Researcher: The target is an archaeal acylphosphatase: MSQKKRLKAYVSGRVQGVFFRWETRKLSKELGLTGFVKNLRDGRVEVVAEGEKKKLEKLLRFLHKGPKHARVSDVDVSWNSYKDEYSSFKIAY

The starting antibody Fv is: VH: QVQLVQSGAEVKKPGASVKVSCKASGYTFTDHYMNWMRQAPGQGLEWMGWIGINDGFATYADKFQGRVTFTLDTSISTAYMELSRLRSDDTAVYYCARSGDDDNNEGAFDIWGQGTLVTVSS VL: DVVMTQSPLSLPVTLGQPASISCRSSQSVVSIFNLSALHWYLQKPGQSPQLLIYEDSNRFSGVPDRFSGSGSGTDFTLKISRVEAEDVGVYYCMQQKSSTFTFGQGTKLEIK

Modelled complex:
Amino acid sequence: MSQKKRLKAYVSGRVQGVFFRWETRKLSKELGLTGFVKNLRDGRVEVVAEGEKKKLEKLLRFLHKGPKHARVSDVDVSWNSYKDEYSSFKIAY
Amino acid sequence: QVQLVQSGAEVKKPGASVKVSCKASGYTFTDHYMNWMRQAPGQGLEWMGWIGINDGFATYADKFQGRVTFTLDTSISTAYMELSRLRSDDTAVYYCARSGDDDNNEGAFDIWGQGTLVTVSS
Amino acid sequence: DVVMTQSPLSLPVTLGQPASISCRSSQSVVSIFNLSALHWYLQKPGQSPQLLIYEDSNRFSGVPDRFSGSGSGTDFTLKISRVEAEDVGVYYCMQQKSSTFTFGQGTKLEIK
Repeated sequence: MSQKKRLKAYVSGRVQGVFFRWETRKLSKELGLTGFVKNLRDGRVEVVAEGEKKKLEKLLRFLHKGPKHARVSDVDVSWNSYKDEYSSFKIAY
Repeated sequence: QVQLVQSGAEVKKPGASVKVSCKASGYTFTDHYMNWMRQAPGQGLEWMGWIGINDGFATYADKFQGRVTFTLDTSISTAYMELSRLRSDDTAVYYCARSGDDDNNEGAFDIWGQGTLVTVSS
Repeated sequence: DVVMTQSPLSLPVTLGQPASISCRSSQSVVSIFNLSALHWYLQKPGQSPQLLIYEDSNRFSGVPDRFSGSGSGTDFTLKISRVEAEDVGVYYCMQQKSSTFTFGQGTKLEIK
């Protein structure tokens, strides 16, 4: 069994209004991850994801690239213990 | 009631421009995207592009790039589509439809305007 | 450039009988960076289109359970278990790839 972890990321740049949340949710569900993605009032995107570390690393690589129309300038990442806090991956508001 | 109400039918000559309005009510306009479609008589639906209401960022399907412009007036919850250099094959019903990233719809177009017929005749 | 091909283009059905509409995408590549979703719409005569199914198989609010969507990748199906008179109209699939949307050409369902 791969080690399970928790990832929290803040994505900066031109990252809202470009389907960032859609792609993040779609990818996270395909990878079997749980958590959420949310637009913040300050223009960043917040991602919290839990699951296998290898799958979280794939998600993190995506967060550095973003969707076609995004321009990611920074990804602020922290890693924590798996909490099993989420039953699905959803867009939060 | 959540609804999108479009401007009335237009008759234009080739080479002119048309601007169709789409007024939203019953929801928070800035939390969604506005998509534009058209449907020529007896034909299928064709996606033209969208505009993000929050930031005004627009993207256009390749076929319409350079001829269509999407704009907003958020003070009256209204989106606009302007198509220039009209040709007779631009005769169609034009629709606006909202989409959003909520849990239920995830980019699908859940509310549509009533349509605006644009007739281009010489 | 994605082409969505629906079949059949015309579907006459006897009331109470099942109906099935197929939708195929010209793009067959599946990867974690090439994800898509499929949505289905019904345009009843003289009306604007209305959402039926989103994200391949989820029924939109108020849509009867006789409608079901299935499929993945490049091949998708909309099924109606028992056709009713109110189901008459043109059915469109629409593929979403992130911020890009492509409609199929439509399937006209008529009652025989």

Modeller: Every structure and outcome here is a computed prediction, not a laboratory measurement.

Researcher: Number each chain sequentially, with H: and L: marking the binder's heavy and light chains and target residues unprefixed. L:Leu35 rests against Lys26 and Leu27. Estimate whether L:L35I improves, impairs or maintains binding.

Modeller: It likely maintains predicted binding. Isoleucine keeps both contacts and adds Trp22, but H:Asp102 lets go of Tyr93, perhaps offsetting the gain. Leucine stays.

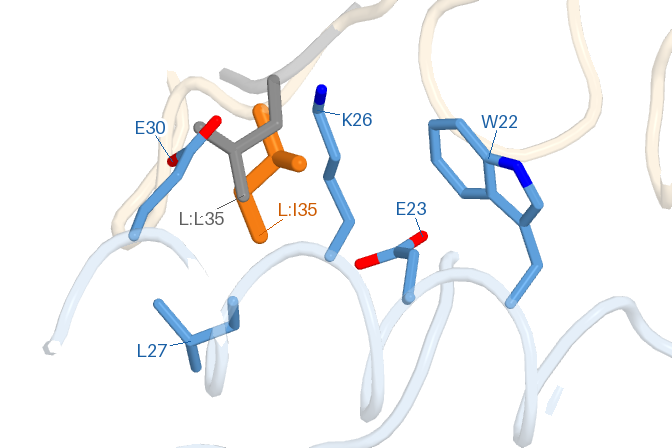
L:L35I, old side chain gray and new orange, with the target's Trp22, Lys26 and Leu27 in blue. Each close-up shows one of several predicted models, with close polar atoms joined by dashes; only those that persist from model to model count as bonds in the text.

Researcher: H:Gly52 has no stable target contact. Is H:G52S expected to increase affinity?

Modeller: Yes, a large increase is expected. Serine meets Gly17, H:Tyr33 hydrogen-bonds to the Val18 backbone, and H:Asp31 forms a salt bridge with Arg21, though backbone bonds to Tyr93 are lost. The small side chain probably fills a gap beside the target loop. This becomes the running best.

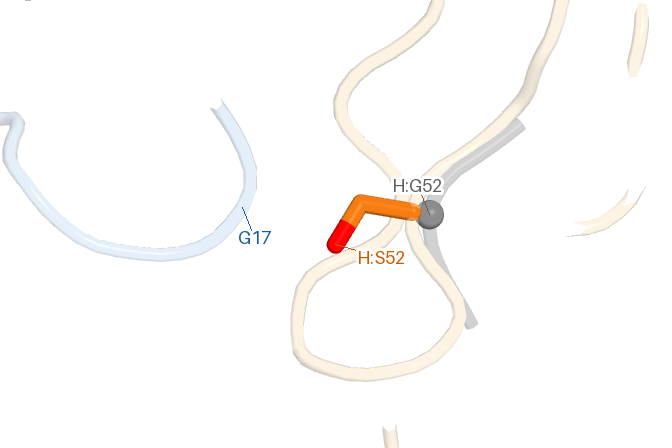
H:G52S beside Gly17.

Researcher: H:Ser99 grazes Phe19, and L:Leu35 lies against Glu23, Lys26 and Leu27. Is H:S99D with L:L35V harmful or helpful?

Modeller: Harmful, the prediction suggests, so both are dropped. Aspartate finds no lasting partner, while valine keeps leucine's contacts and adds Trp22. An unpaired charge near Phe19 may be costly, but neither swap is tested alone.

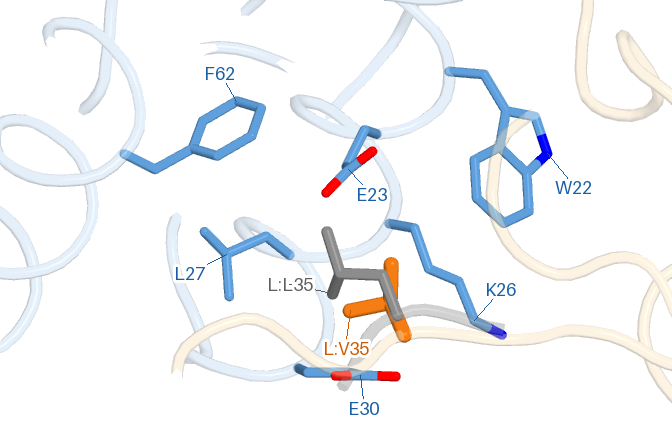
L:L35V with Trp22, Glu23, Lys26 and Leu27.

Researcher: H:Asp31 pairs with Arg21, and L:Ser99 sits against Phe19. Is H:D31A plus L:S99K an improvement or a regression over the running best?

Modeller: A large predicted regression, and neither is kept. The binder cannot be placed reliably, so its new contacts are unknown. Losing the salt bridge, crowding Phe19 with a long charged side chain, or both could be responsible.

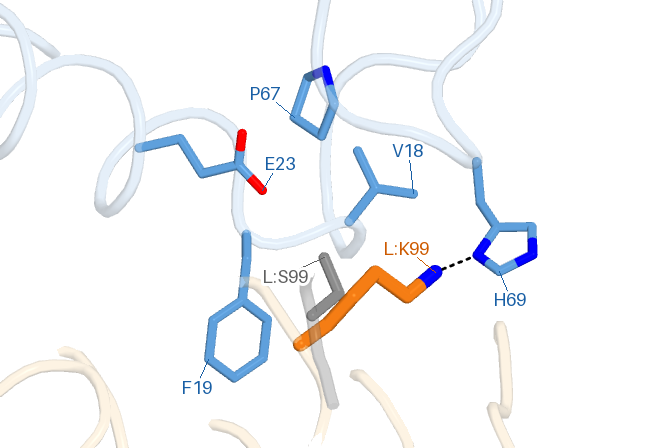
L:S99K with Val18, Phe19 and Glu23.

Researcher: L:Ala37 lightly touches Trp22 and Lys26, and L:Asp56 brushes Lys26. Does binding survive L:A37Y and L:D56Y intact?

Modeller: No, predicted binding weakens sharply, and the pair is discarded. No trustworthy arrangement of the complex emerges. There may be too little room for these rings beside the target helix, though either alone could be at fault.

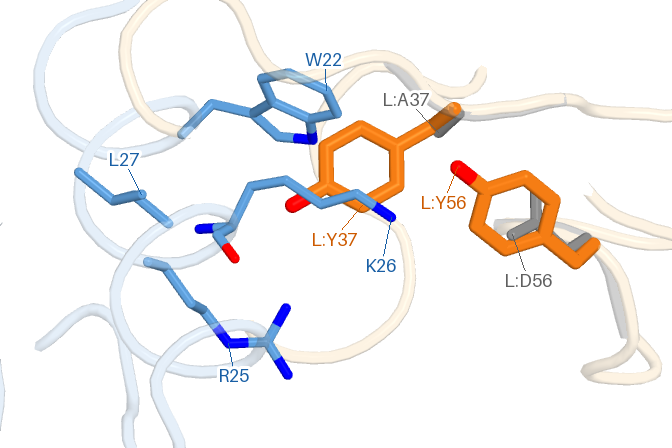
L:A37Y and L:D56Y laid onto the earlier design's pose, near Trp22, Arg25 and Lys26.

Researcher: H:Asp55 forms a salt bridge with Arg14, while H:Asp103 skims Arg25, Lys90, Ile91 and Tyr93. Is binding lower or higher after H:D55S and H:D103E?

Modeller: Higher, as modelled, and both join the running best. Serine just reaches Gln16 and Gly17, glutamate grazes Tyr93, and H:Asn54 gains a hydrogen bond to Gln16. Giving up the salt bridge may let that binder loop settle differently, but the credit cannot be divided.

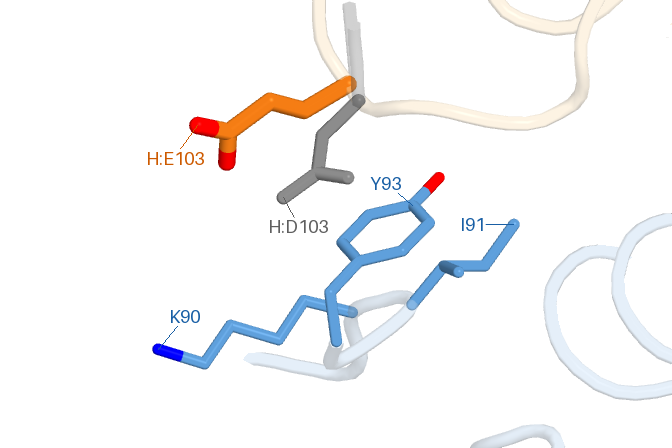
H:D103E with Lys90, Ile91 and Tyr93.

Researcher: H:Asp102 lies against Tyr93 and makes a backbone hydrogen bond to it. Estimate whether H:D102G improves, impairs or maintains binding.

Modeller: It likely maintains it, by the prediction. Glycine only brushes Ile91, suggesting that this position's hold on Tyr93 is dispensable. The running best is unchanged.

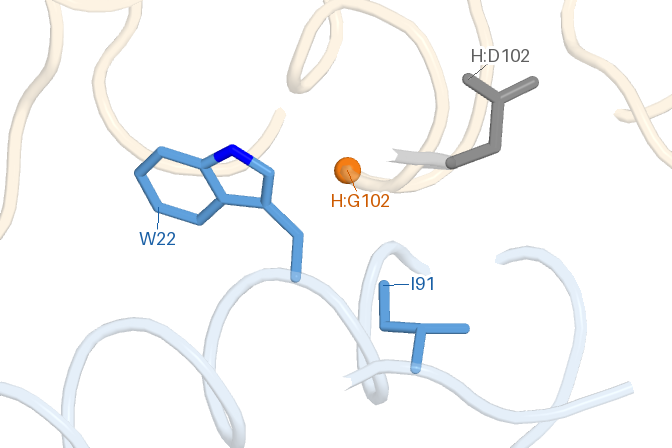
H:D102G near Trp22 and Ile91, with the old binder laid onto the new pose.

Researcher: L:Asn34 scarcely reaches Glu30. Is L:N34Y expected to increase affinity?

Modeller: No, no change is expected. The ring settles against Leu27 and Glu30, but H:Asp101 loses its salt bridge with Arg21, so gains and losses may cancel. Asparagine stays.

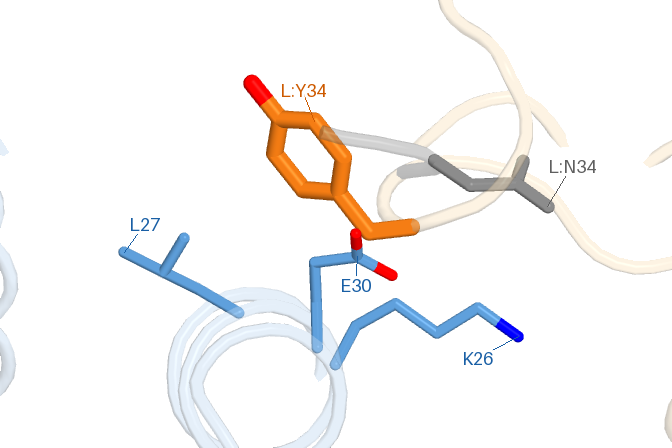
L:N34Y with Lys26, Leu27 and Glu30.

Researcher: H:Phe57 rests on Arg14 and His69. Is H:F57R harmful or helpful?

Modeller: Very harmful in the prediction, so phenylalanine remains. Arginine still touches Arg14 but no longer rests on His69. The likely cost is placing two positive charges together where a neutral ring fits.

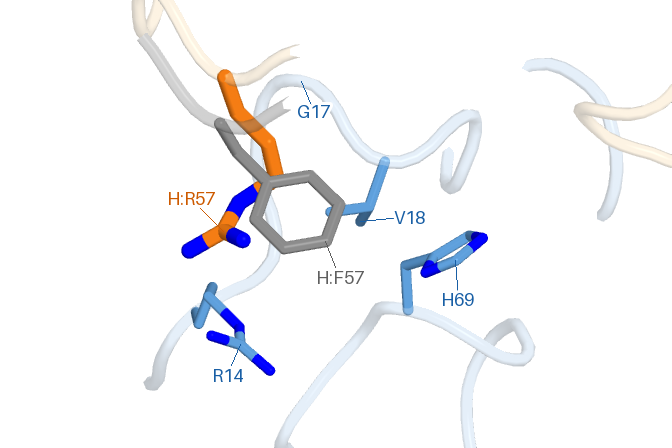
H:F57R with Arg14, Val18 and His69.

Researcher: H:Asn104 has no consistent target contact, and L:Phe33 leans on Leu27. Is H:N104D with L:F33Y an improvement or a regression?

Modeller: Neither; it is predicted to perform on par and is not adopted. Aspartate also lacks a partner, and tyrosine only skims Leu27, Lys58, Arg61 and Phe62. Close ring packing seems unnecessary here.

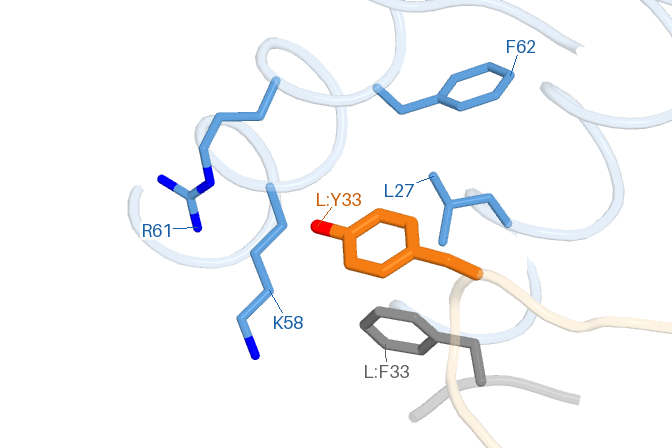
L:F33Y near Leu27, Lys58, Arg61 and Phe62, with the old binder laid onto the new pose.

Researcher: L:Ser36 makes a backbone hydrogen bond to Lys26. Does binding survive L:S36T intact?

Modeller: Yes, intact as modelled. The bond persists, plausibly because it relies on the backbone. L:Ala37 gains contact with Trp22, while hydrogen bonds to Gln16 and Glu23 disappear elsewhere. Serine stays.

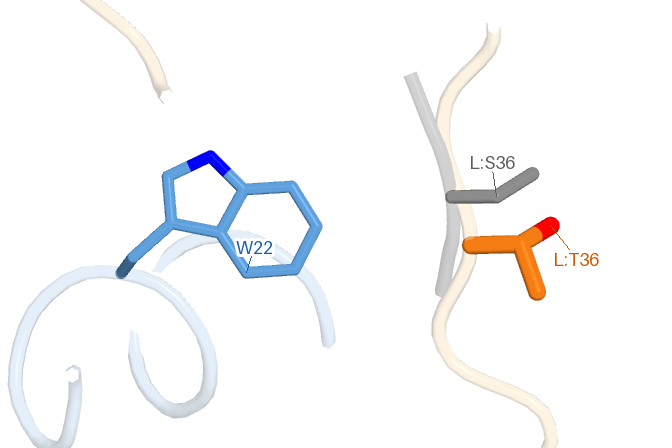
L:S36T beside Trp22.

Researcher: H:Trp50 presses against Phe19. Is binding lower or higher after H:W50V?

Modeller: Neither; predicted binding is essentially the same. Valine still meets Phe19, so a smaller hydrophobic group may suffice. H:Thr59 gains contact with His69, while H:Asp31 loses its bridge to Arg21 and H:Tyr33 its bond to Val18. Tryptophan is retained.

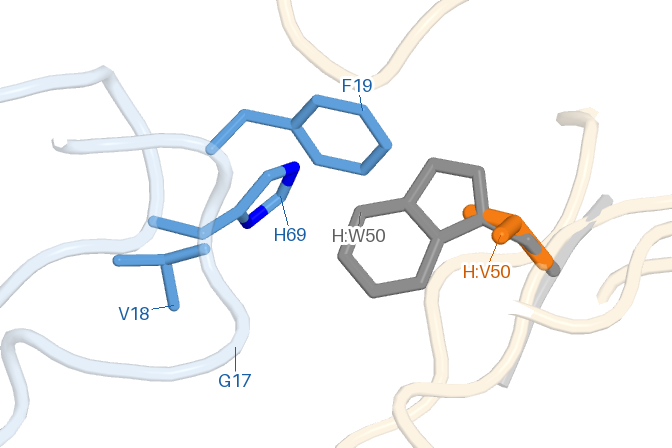
H:W50V with Val18, Phe19 and His69.

Researcher: H:Asn104 still has no regular partner on the target. Estimate whether H:N104T improves, impairs or maintains binding.

Modeller: It likely improves predicted binding, and it joins the running best. Threonine has no steady partner either, so its own contacts don't explain the gain. It may reshape the loop: H:Asn105 now hydrogen-bonds to Arg25, and H:Glu106 takes over the Arg21 salt bridge from H:Asp101 while losing its backbone bond to Trp22.

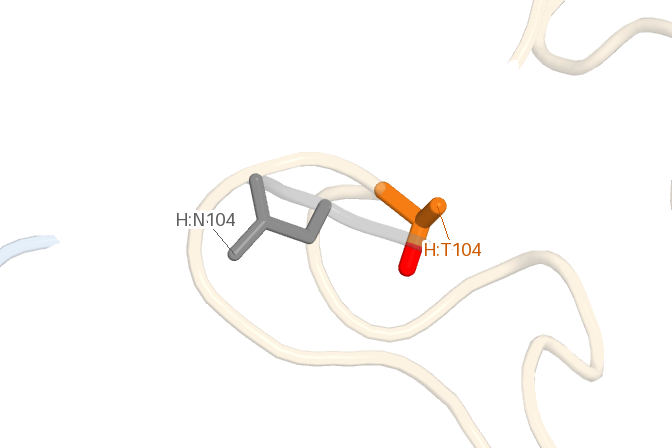
H:N104T, with no target residue close enough to be drawn.

Researcher: H:Tyr33 lies against Gly17 and Phe19 and hydrogen-bonds to the backbone of Val18 and Phe19. Is H:Y33W expected to increase affinity?

Modeller: No, a decrease is expected, so tyrosine stays. Tryptophan keeps the packing but bonds to the Gly17 backbone instead. H:Ser52 loses Gly17, H:Asp31 loses Arg21, and H:Asn105 loses its bond to Arg25. The larger ring, lacking tyrosine's hydroxyl, probably disturbs a close fit.

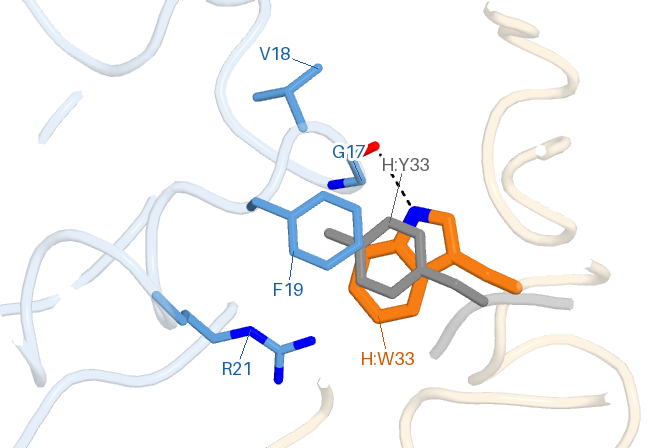
H:Y33W with Gly17, Val18, Phe19 and Arg21.

Researcher: H:Asn54 hydrogen-bonds to Gln16. Is H:N54G harmful or helpful?

Modeller: Neither, according to the prediction, and the running best stands. Glycine makes no lasting contact, so the bond seems to add little, perhaps because water can replace it.

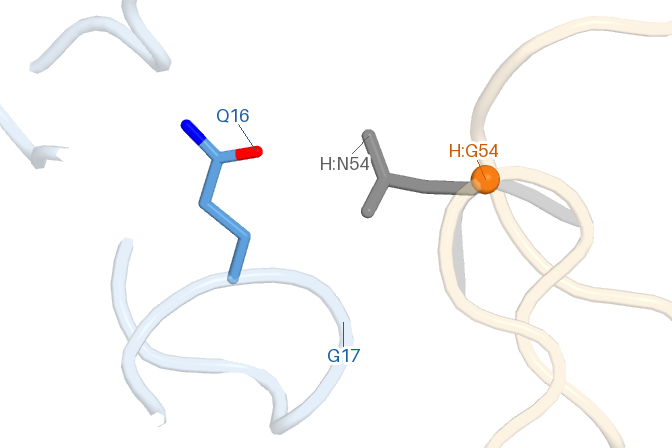
H:N54G beside Gln16 and Gly17.

Researcher: L:Asn34 now has no stable contact, and L:Ser36 has its backbone bond to Lys26. Does binding survive L:N34D with L:S36T intact?

Modeller: Yes, it is predicted to hold. Threonine preserves the bond, and aspartate finds no partner, which may be why its charge matters little. Neither is carried forward.

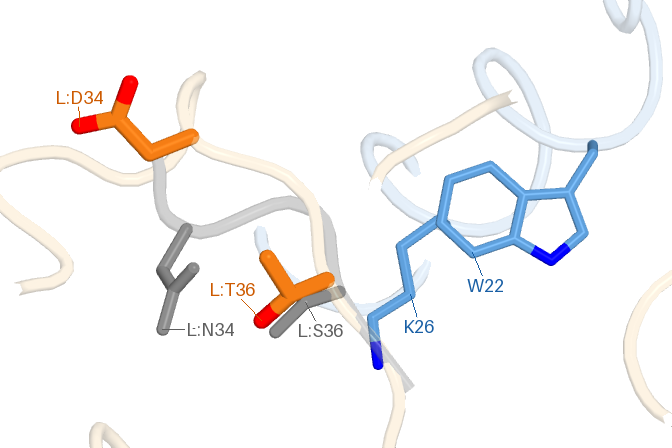
L:S36T and L:N34D with Trp22 and Lys26.

Researcher: L:Phe33 rests against Leu27. Is binding lower or higher after L:F33I?

Modeller: Neither; computed binding is about the same. Isoleucine also meets Leu27, suggesting that this contact needs no aromatic ring. Phenylalanine stays.

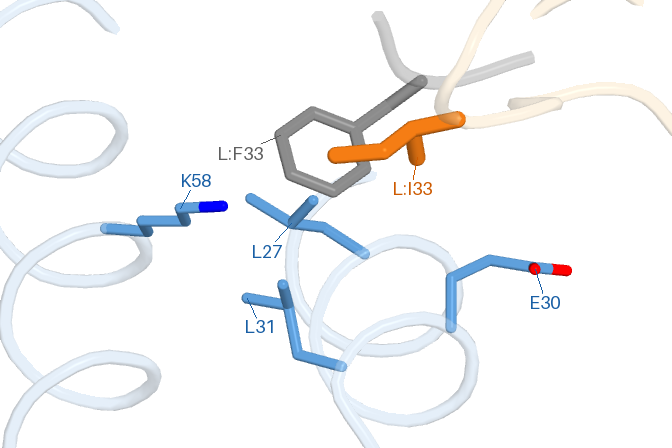
L:F33I with Leu27, Glu30, Leu31 and Lys58.

Researcher: Which design is best overall?

Modeller: The one carrying H:G52S, H:D55S, H:D103E and H:N104T. It is predicted to bind far better than the start, with a confidently modelled interface: VH: QVQLVQSGAEVKKPGASVKVSCKASGYTFTDHYMNWMRQAPGQGLEWMGWISINSGFATYADKFQGRVTFTLDTSISTAYMELSRLRSDDTAVYYCARSGDDETNEGAFDIWGQGTLVTVSS VL: DVVMTQSPLSLPVTLGQPASISCRSSQSVVSIFNLSALHWYLQKPGQSPQLLIYEDSNRFSGVPDRFSGSGSGTDFTLKISRVEAEDVGVYYCMQQKSSTFTFGQGTKLEIK

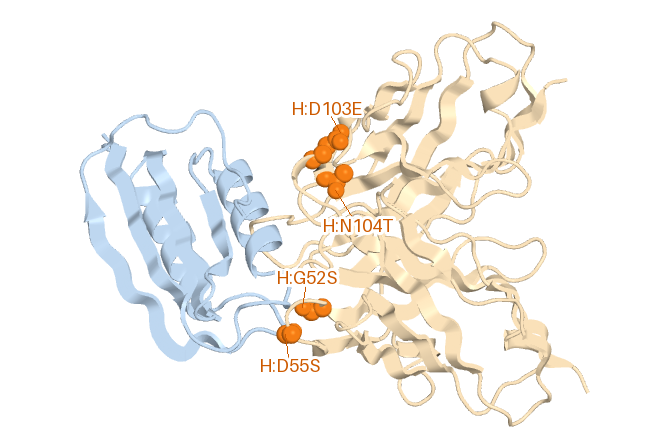
The whole final complex, target pale blue and binder pale orange, with side chains that differ from the start as orange spheres.

Researcher: What does this target want from a binder?

Modeller: The predictions favor a close fit around the loop from Gly17 to Phe19: a small serine at H:52, a tyrosine at H:33 bonding to the backbone, and a neutral ring at H:57 against Val18 and His69. H:Trp50, L:Ser99 and L:Phe101 surround Phe19, although valine also serves at H:50.

Along the helix, they favor complementary chemistry. Acidic H:Asp31 and H:Glu106 pair with Arg21, L:Glu55 and H:Asn105 engage Arg25, and polar L:Gln96 and L:Ser98 hold Trp22 and Glu23. Hydrophobic side chains at L:33 and L:35 cover Leu27, with some freedom of shape. Threonine at H:104 appears to help indirectly.

They disfavor arginine at H:57 beside Arg14, and tryptophan at H:33. Less certainly, since those swaps come in pairs, they argue against new charges near Phe19 and bulky rings near Trp22 and Lys26. An added contact alone does not ensure better predicted binding, because others can be lost across the interface.